# Nanobody variants against the nitrous oxide reductase accessory protein NosL

The target is the nitrous oxide reductase accessory protein NosL from Campylobacterota, and the binder is a nanobody; residues are numbered sequentially along each chain.

Target sequence: MKKTILSLLLCSGIGIAGTSFNTKVLLLDQNASDPVYQLPLKKYEKWLCEAELKNKKKVQFVSVKAMMQAYQHQEYFIKHHLLPTGIKTMYVQDFISGQRVDATKAVYVFGSRVNGPHGDDLIPFVSEENAKLFMMKHGGTKILPFSKLSKGLIRYLDM
Starting nanobody: QVQLQESGGGLVQAGGSLRLSCAASGTISSNYNMGWYRQAPGKERELVASITATGFPKYADSVKGRFTISRDNAKNTVYLQMNSLKPEDTAVYYCAVFTYELDSGDKLTIYWGQGTQVTVSS

Modelled complex:
Amino acid sequence: MKKTILSLLLCSGIGIAGTSFNTKVLLLDQNASDPVYQLPLKKYEKWLCEAELKNKKKVQFVSVKAMMQAYQHQEYFIKHHLLPTGIKTMYVQDFISGQRVDATKAVYVFGSRVNGPHGDDLIPFVSEENAKLFMMKHGGTKILPFSKLSKGLIRYLDM
Amino acid sequence: QVQLQESGGGLVQAGGSLRLSCAASGTISSNYNMGWYRQAPGKERELVASITATGFPKYADSVKGRFTISRDNAKNTVYLQMNSLKPEDTAVYYCAVFTYELDSGDKLTIYWGQGTQVTVSS
């Protein structure tokens, strides 16, 4: 059976027995660098985040912290030609499974022993269950919703 | 509630080395970052290096390859090894501790040392 059938079912949302699977993943741009820290994306594939811009183009980031810096300071990044236009939608990938998820629906581990591409960072998951599994191995002090990813937190992580 | 005690500054000839130390004491959360800033006469205070609780270092471009930051978590102490010193490294060096409290309304707090003078003669 060809892998194409599975891809079509997942992309179209068609599920077997009335269920659907979201197996979409982020596709790494092998030659791009992050516009926030100027770090190569391919070195940090597990950390990959992506924004869809208002002009429907995509920009990729080395981590949650990188994407949140751009999102929270969009006017600065646009003024300085680091983003062509504003961000419409943001995606992260579950750090265990690699599943793509809307950043506003993910949960984030803060305070783990794992260092990100540019130091302290947030680690995204599709569910609290996956976050707790990660924390058993790597620590962490809190599981945060997207609404708690404040400018103050992002600044602290980048100090 | 956090007190910082810096040591290791002084006068050194260009090309020489110094090692700065800073011990933190008082009521400190379990997760905190540490760093070194410097302020030269007539200039703004700037980051030199920082290090996370797990030992991830960051450096200003002007000191990369010459300075090394490290920490001893058992002693709550941060170190800055400064090699190949240049006259432009002359400044007051300040130790910093960064804390963030989620439960207190996203409070970032920075504690500063009193500073230690580093003077590099040509």

Structures and outcomes alike were computed, not measured: each effect was judged by comparing how a structure prediction model rated the interfaces.

1. The first variant carried K58R in CDR2 and L102F in CDR3. In the starting design, Lys58 formed a salt bridge with the target's Asp158 and hydrogen-bonded to its backbone, although the target's like-charged Lys65 was close by. Leu102 packed against the target's Phe110, Lys142 and Leu144. Following K58R and L102F, the complex with the target was predicted to be more stable, and both substitutions were carried forward. Arg58 kept the salt bridge and added hydrogen bonds to the side chain and backbone of the target's His118, while Phe102 extended its packing to the target's Leu153. The larger side chains probably helped by reaching more of the surface, but the two effects were not separated.

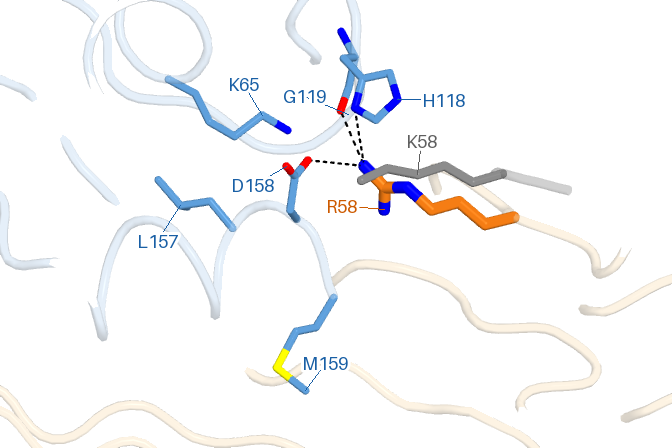
Close-up of K58R, with the old side chain in gray, the new one in orange and target residues including Lys65, His118 and Asp158 in blue. These views use one predicted model apiece and draw its polar contacts as dashes; only those that persist from model to model count as bonds in the text.

2. The next variant combined Y100T and I110S, both in CDR3. In the incumbent, Tyr100 hydrogen-bonded to the target's Ser150 and packed on its Gly152, Leu153 and Tyr156; Ile110 made only slight contact with the target's Met159. The Y100T, I110S variant's affinity was predicted to sink far below the running best, so the incumbent stayed. Thr100 touched only Tyr156 of the target, and Ser110 had no steady partner. Elsewhere, the binder's Phe98 lost its packing on the target's Tyr156, and Asp106 lost its salt bridge with the target's Lys148. Two smaller side chains probably left too little surface buried.

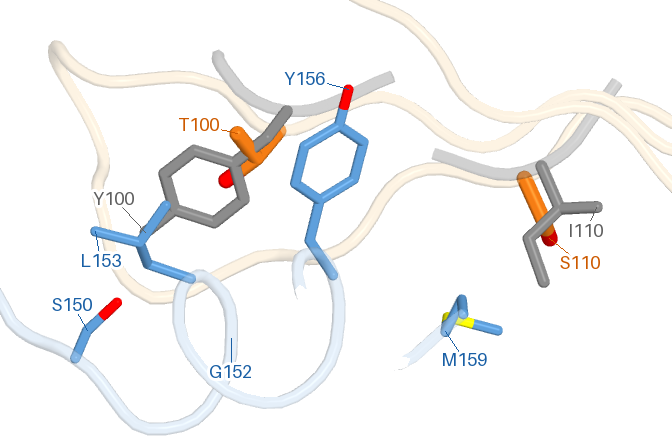
Close-up of Y100T and I110S beside the target's Ser150, Leu153, Tyr156 and Met159.

3. This variant paired T52R in CDR2 with Y100I in CDR3. Thr52 packed on the target's Asp120, and Tyr100 held the Ser150 hydrogen bond and the packing described above. For the T52R, Y100I variant, the interface was predicted to bind worse, and the incumbent was kept. This came despite a new salt bridge from Arg52 to the target's Asp120 and hydrogen bonds to the backbone of its Ser112 and Val114. Ile100 still packed on the target's Leu153 and Tyr156 but lost Ser150 and Gly152. A likely reason is that isoleucine cannot replace tyrosine's hydrogen bond, though the pairing leaves T52R's own effect open.

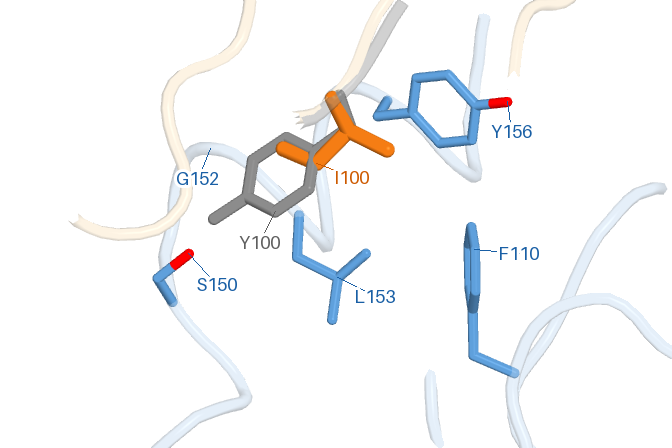
Close-up of Y100I, with the target's Ser150, Gly152, Leu153 and Tyr156 among the residues drawn.

4. Here N33W in CDR1 came together with R58P in CDR2. Asn33 packed on the target's Tyr156 and hydrogen-bonded to its backbone; Arg58 held the contacts with the target's Asp158 and His118. When N33W and R58P were introduced into the running best, binding to the target was predicted to decline sharply, and neither was kept. The model did not place this interface confidently enough for its new contacts to be read. Proline has no charge with which to replace arginine's salt bridge, which may be part of the cause, but the share due to Trp33 is unknown.

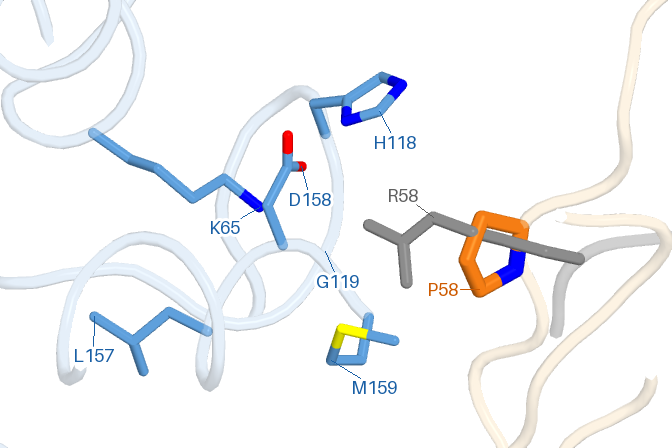
Close-up of R58P, with the target's Lys65, His118 and Asp158 among the residues drawn.

5. The substitutions were R58M in CDR2 and D106E in CDR3. Arg58 had its salt bridge and hydrogen bonds, and Asp106 had a salt bridge with the target's Lys148. Carrying R58M and D106E, the binder was predicted to form a weaker interaction with the target than the running best did, so the incumbent stood. Glu106 preserved the salt bridge with Lys148, whereas Met58 retained only packing on the target's His118. The loss of arginine's charge therefore looks the likelier cause, although D106E was not tested alone.

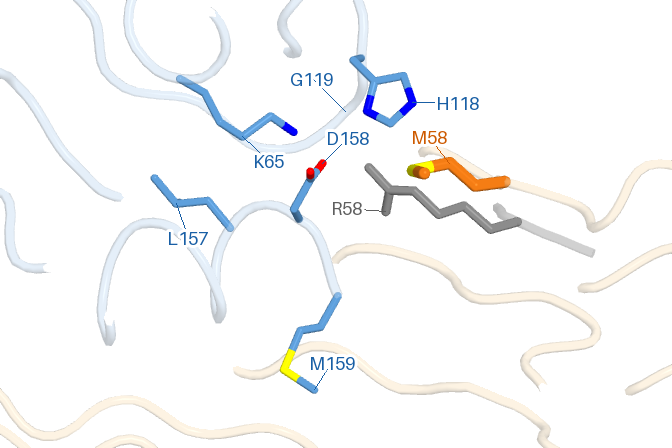
Close-up of R58M near the target's Lys65, His118, Gly119 and Asp158.

6. Two CDR3 substitutions, Y100F and F102L, were made together. Tyr100 combined ring packing with the hydrogen bond to the target's Ser150; Phe102 packed on the target's Phe110, Lys142, Leu144 and Leu153. Following Y100F and F102L, the complex with the target was predicted to be less stable, and the incumbent was unchanged. Phe100 kept all of the packing but lost the hydrogen bond, and Leu102 lost Leu153 while its backbone gained a hydrogen bond to the target's Lys148. The missing hydroxyl and the smaller side chain may both have contributed.

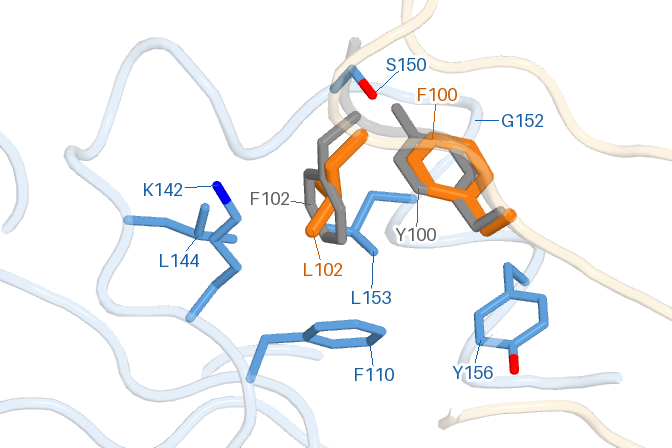
Close-up of Y100F and F102L, with the target's Phe110, Leu144, Ser150 and Leu153 among the residues drawn.

7. This variant joined T54Y in CDR2 with F102Y in CDR3. Thr54 packed on the target's Arg113 and hydrogen-bonded to its Asn115, while Phe102 sat against the mostly nonpolar patch described above. The T54Y, F102Y variant's affinity was predicted to sink below the running best, and the incumbent remained. Tyr54 exchanged the Asn115 bond for one to the backbone of the target's Gly111. Tyr102 touched the target's Lys142, Leu144 and Lys148, but no longer Phe110 or Leu153. The added hydroxyl probably suited that nonpolar patch less well, though T54Y may share the blame.

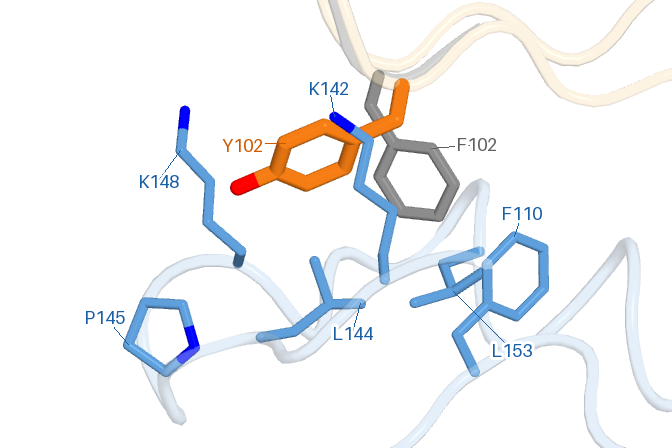
Close-up of F102Y, with the target's Phe110, Lys142, Leu144 and Leu153 among the residues drawn.

8. S30L in CDR1 was combined with Y100H in CDR3. Ser30 made only marginal contact with the target's Thr141, and Tyr100 was in its usual place against Ser150, Gly152, Leu153 and Tyr156 of the target. For the S30L, Y100H variant, the interface was predicted to bind worse, leaving the incumbent in place. Leu30 packed on Thr141, and His100 kept its packing and gained a hydrogen bond to the backbone of the target's Leu153. The bond to Ser150 was gone, however, and its loss may explain the result.

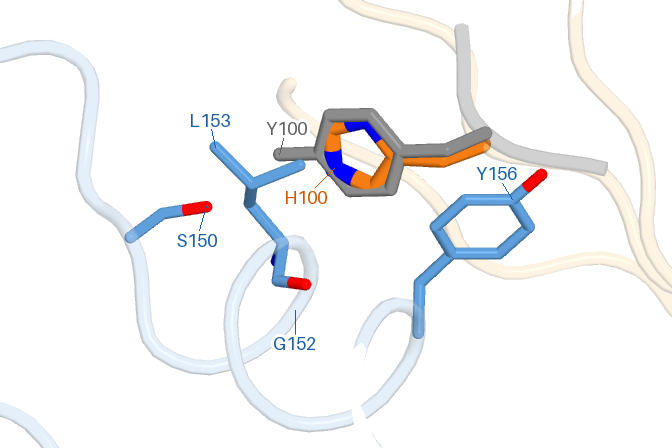
Close-up of Y100H against the target's Ser150, Gly152, Leu153 and Tyr156.

9. The pair was F56P in CDR2 and L108I in CDR3. Phe56 packed on the target's His118 and Gly119, and Leu108 on its Arg155, Tyr156 and Met159. When F56P and L108I were introduced into the running best, binding to the target was predicted to hold roughly steady, and the incumbent was retained. Pro56 scarcely reached Gly119, and Ile108 packed on Tyr156 alone. Meanwhile, the binder's Thr52 and the backbone of Ala53 gained hydrogen bonds to the target's Asp120. These new polar contacts may have offset the lost packing.

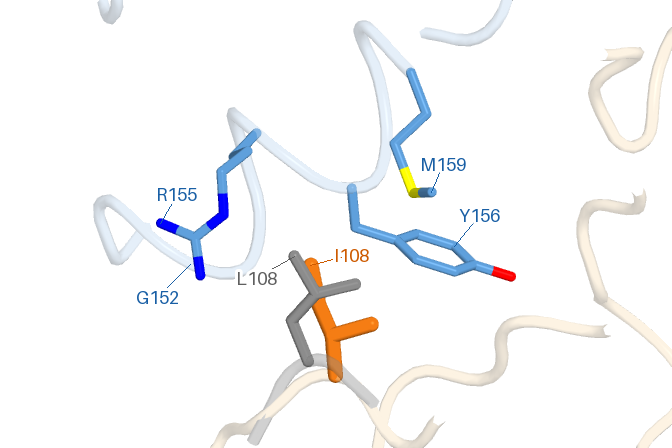
Close-up of L108I near the target's Gly152, Arg155, Tyr156 and Met159.

10. N31L in CDR1 accompanied R58Y in CDR2. Asn31 packed on the target's Phe110 and hydrogen-bonded to its Tyr156 through both side chain and backbone; Arg58 had its charged contact with Asp158. Carrying N31L and R58Y, the binder was predicted to form a far weaker interaction with the target than the running best did, and both were dropped. Leu31 retained only the packing on Phe110, and Tyr58 only packing on the target's His118. Uncharged tyrosine could not replace the salt bridge, a probable factor alongside the lost Asn31 bonds.

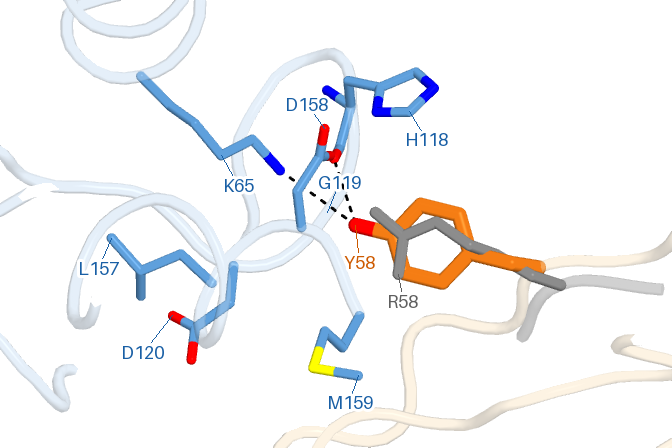
Close-up of R58Y, with the target's Lys65, His118, Asp120 and Asp158 among the residues drawn.

11. N31G in CDR1 was paired with Y100K in CDR3. Asn31 offered its packing and hydrogen bonds to the target's Phe110 and Tyr156, and Tyr100 its ring and hydroxyl. Following N31G and Y100K, the complex with the target was predicted to be far less stable, so the incumbent stayed. No trustworthy placement emerged for either new residue. Glycine has no side chain to bond with and lysine has no aromatic ring, which may explain the drop, but the contacts cannot confirm it.

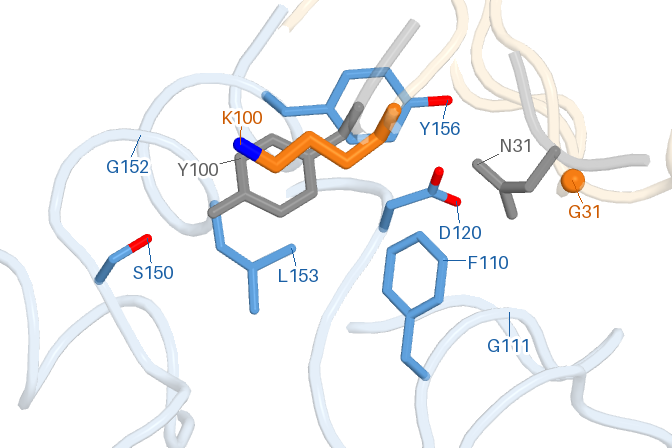
Close-up of N31G and Y100K, with the target's Phe110, Ser150, Leu153 and Tyr156 among the residues drawn.

12. This variant had N31I in CDR1 and T54R in CDR2. Asn31 made the contacts just described, and Thr54 touched the target's Arg113 and hydrogen-bonded to its Asn115. The N31I, T54R variant's affinity was predicted to sink below the running best, and the incumbent was kept. Ile31 still packed on the target's Phe110 but lost both hydrogen bonds to Tyr156. Arg54 bonded to the backbone of the target's Gly111 while lying against Arg113. Bringing two positive charges together there was probably unfavorable, though N31I may have contributed as much.

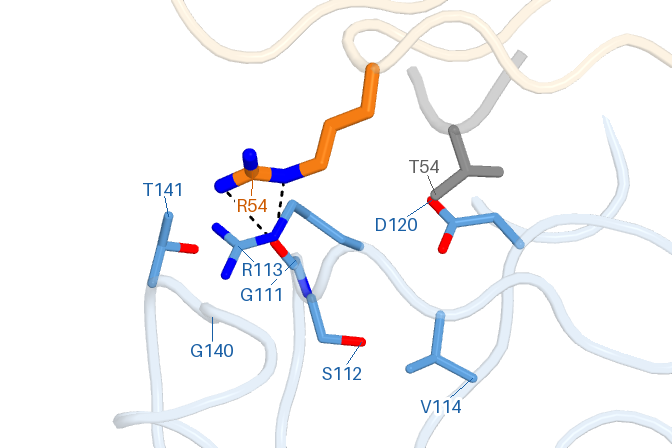
Close-up of T54R, with the target's Gly111, Ser112, Arg113 and Asp120 among the residues drawn.

13. T99S and L108S both fell in CDR3. Thr99 only grazed the target's Tyr156, whereas Leu108 packed on the target's Arg155, Tyr156 and Met159. For the T99S, L108S variant, the interface was predicted to bind worse, and the incumbent held its place. Ser99 behaved much like Thr99, but Ser108 made only slight contact with Tyr156 and Met159, and the binder's Phe98 lost its packing on Tyr156. Serine is probably too small and polar for position 108.

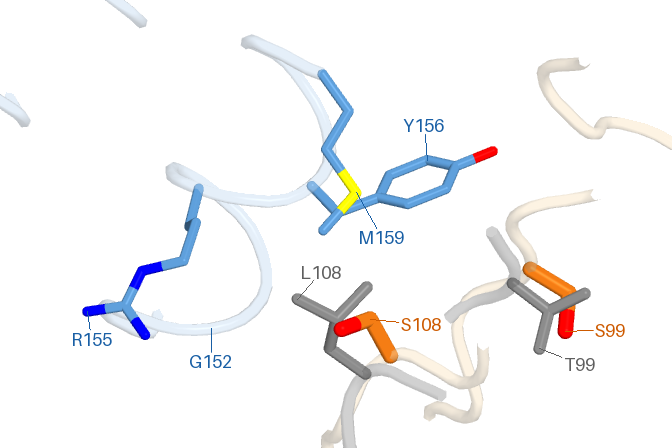
Close-up of T99S and L108S near the target's Gly152, Arg155, Tyr156 and Met159.

14. T54S in CDR2 was combined with L108W in CDR3. Thr54 and Leu108 had the contacts already given. When T54S and L108W were introduced into the running best, binding to the target was predicted to stay about level, and the incumbent was not replaced. Ser54 hydrogen-bonded to the target's Asn115 and Asp120, and Trp108 packed on the same three residues as leucine. Asp106 of the binder lost its salt bridge with the target's Lys148, which may have offset gains elsewhere.

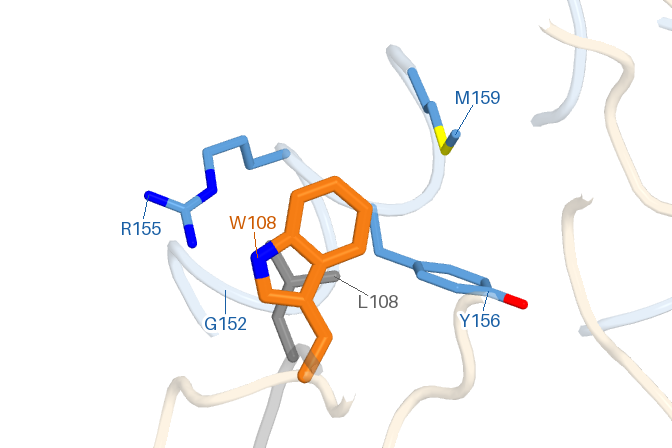
Close-up of L108W beside the target's Gly152, Arg155, Tyr156 and Met159.

15. The substitutions were N33K in CDR1 and F56N in CDR2. Asn33 packed on the target's Tyr156 and bonded to its backbone; Phe56 packed on the target's His118 and Gly119. Carrying N33K and F56N, the binder was predicted to form a stronger interaction with the target than the running best did, and both were carried forward. Lys33 made a salt bridge with the target's Asp120 and hydrogen bonds to the backbone of Tyr156, Leu157 and Met159. Asn56 bonded to the backbone of the target's Ser112 and Val114. Asn31 lost its bonds to Tyr156, but the new charge pairing probably more than compensated, with Asn56's share unresolved.

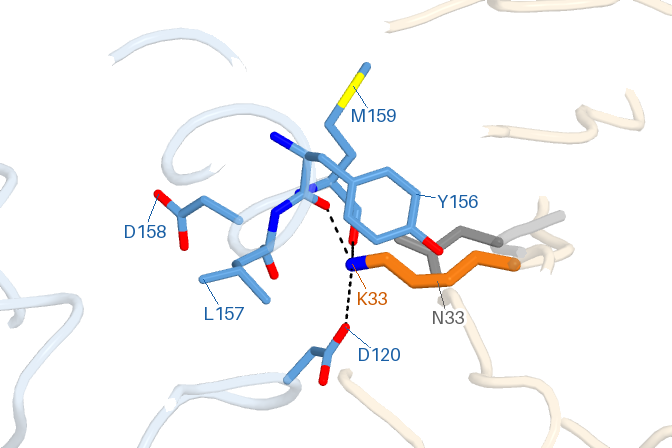
Close-up of N33K, with the target's Asp120, Tyr156, Leu157 and Met159 among the residues drawn.

The last incumbent was the best design overall. It differed from the start by N33K, F56N, K58R and L102F, and was predicted to bind far better.

Final nanobody: QVQLQESGGGLVQAGGSLRLSCAASGTISSNYKMGWYRQAPGKERELVASITATGNPRYADSVKGRFTISRDNAKNTVYLQMNSLKPEDTAVYYCAVFTYEFDSGDKLTIYWGQGTQVTVSS

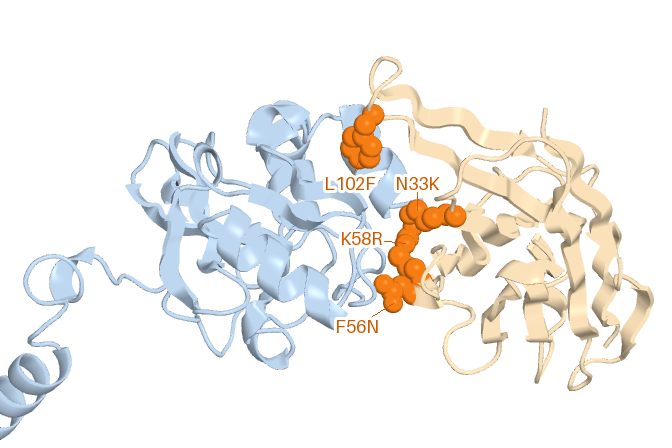
The whole final complex, with the target in pale blue, the binder in pale orange and the side chains that differ from the start as orange spheres.

**What this target wants from a binder**

The predictions favored an aromatic anchor with a hydroxyl at position 100: Tyr100 packed on the target's Gly152, Leu153 and Tyr156 while bonding to Ser150. Threonine, isoleucine, phenylalanine, histidine and lysine all appeared in weaker variants, though always with a second substitution. Position 102 favored phenylalanine over leucine or tyrosine against the target's Phe110, Leu144 and Leu153. Position 108 seemed to need nonpolar bulk: isoleucine and tryptophan came in level with leucine, while serine did not.

Positive charge appeared useful at two places. Lys33 paired with the target's Asp120. Arginine was favored at 58, where methionine, tyrosine and proline all accompanied losses, although in the final model it reached Asp158 by a backbone hydrogen bond rather than a salt bridge. An acidic residue at 106 could pair with the target's Lys148.

Small polar residues suited the CDR2 edge: threonine or serine at 54, and asparagine at 56. Tyrosine or arginine at 54 is best avoided. Replacing Asn31 with leucine, isoleucine or glycine also coincided with losses, but its hydrogen bonds were absent from the final model, so its importance remains uncertain.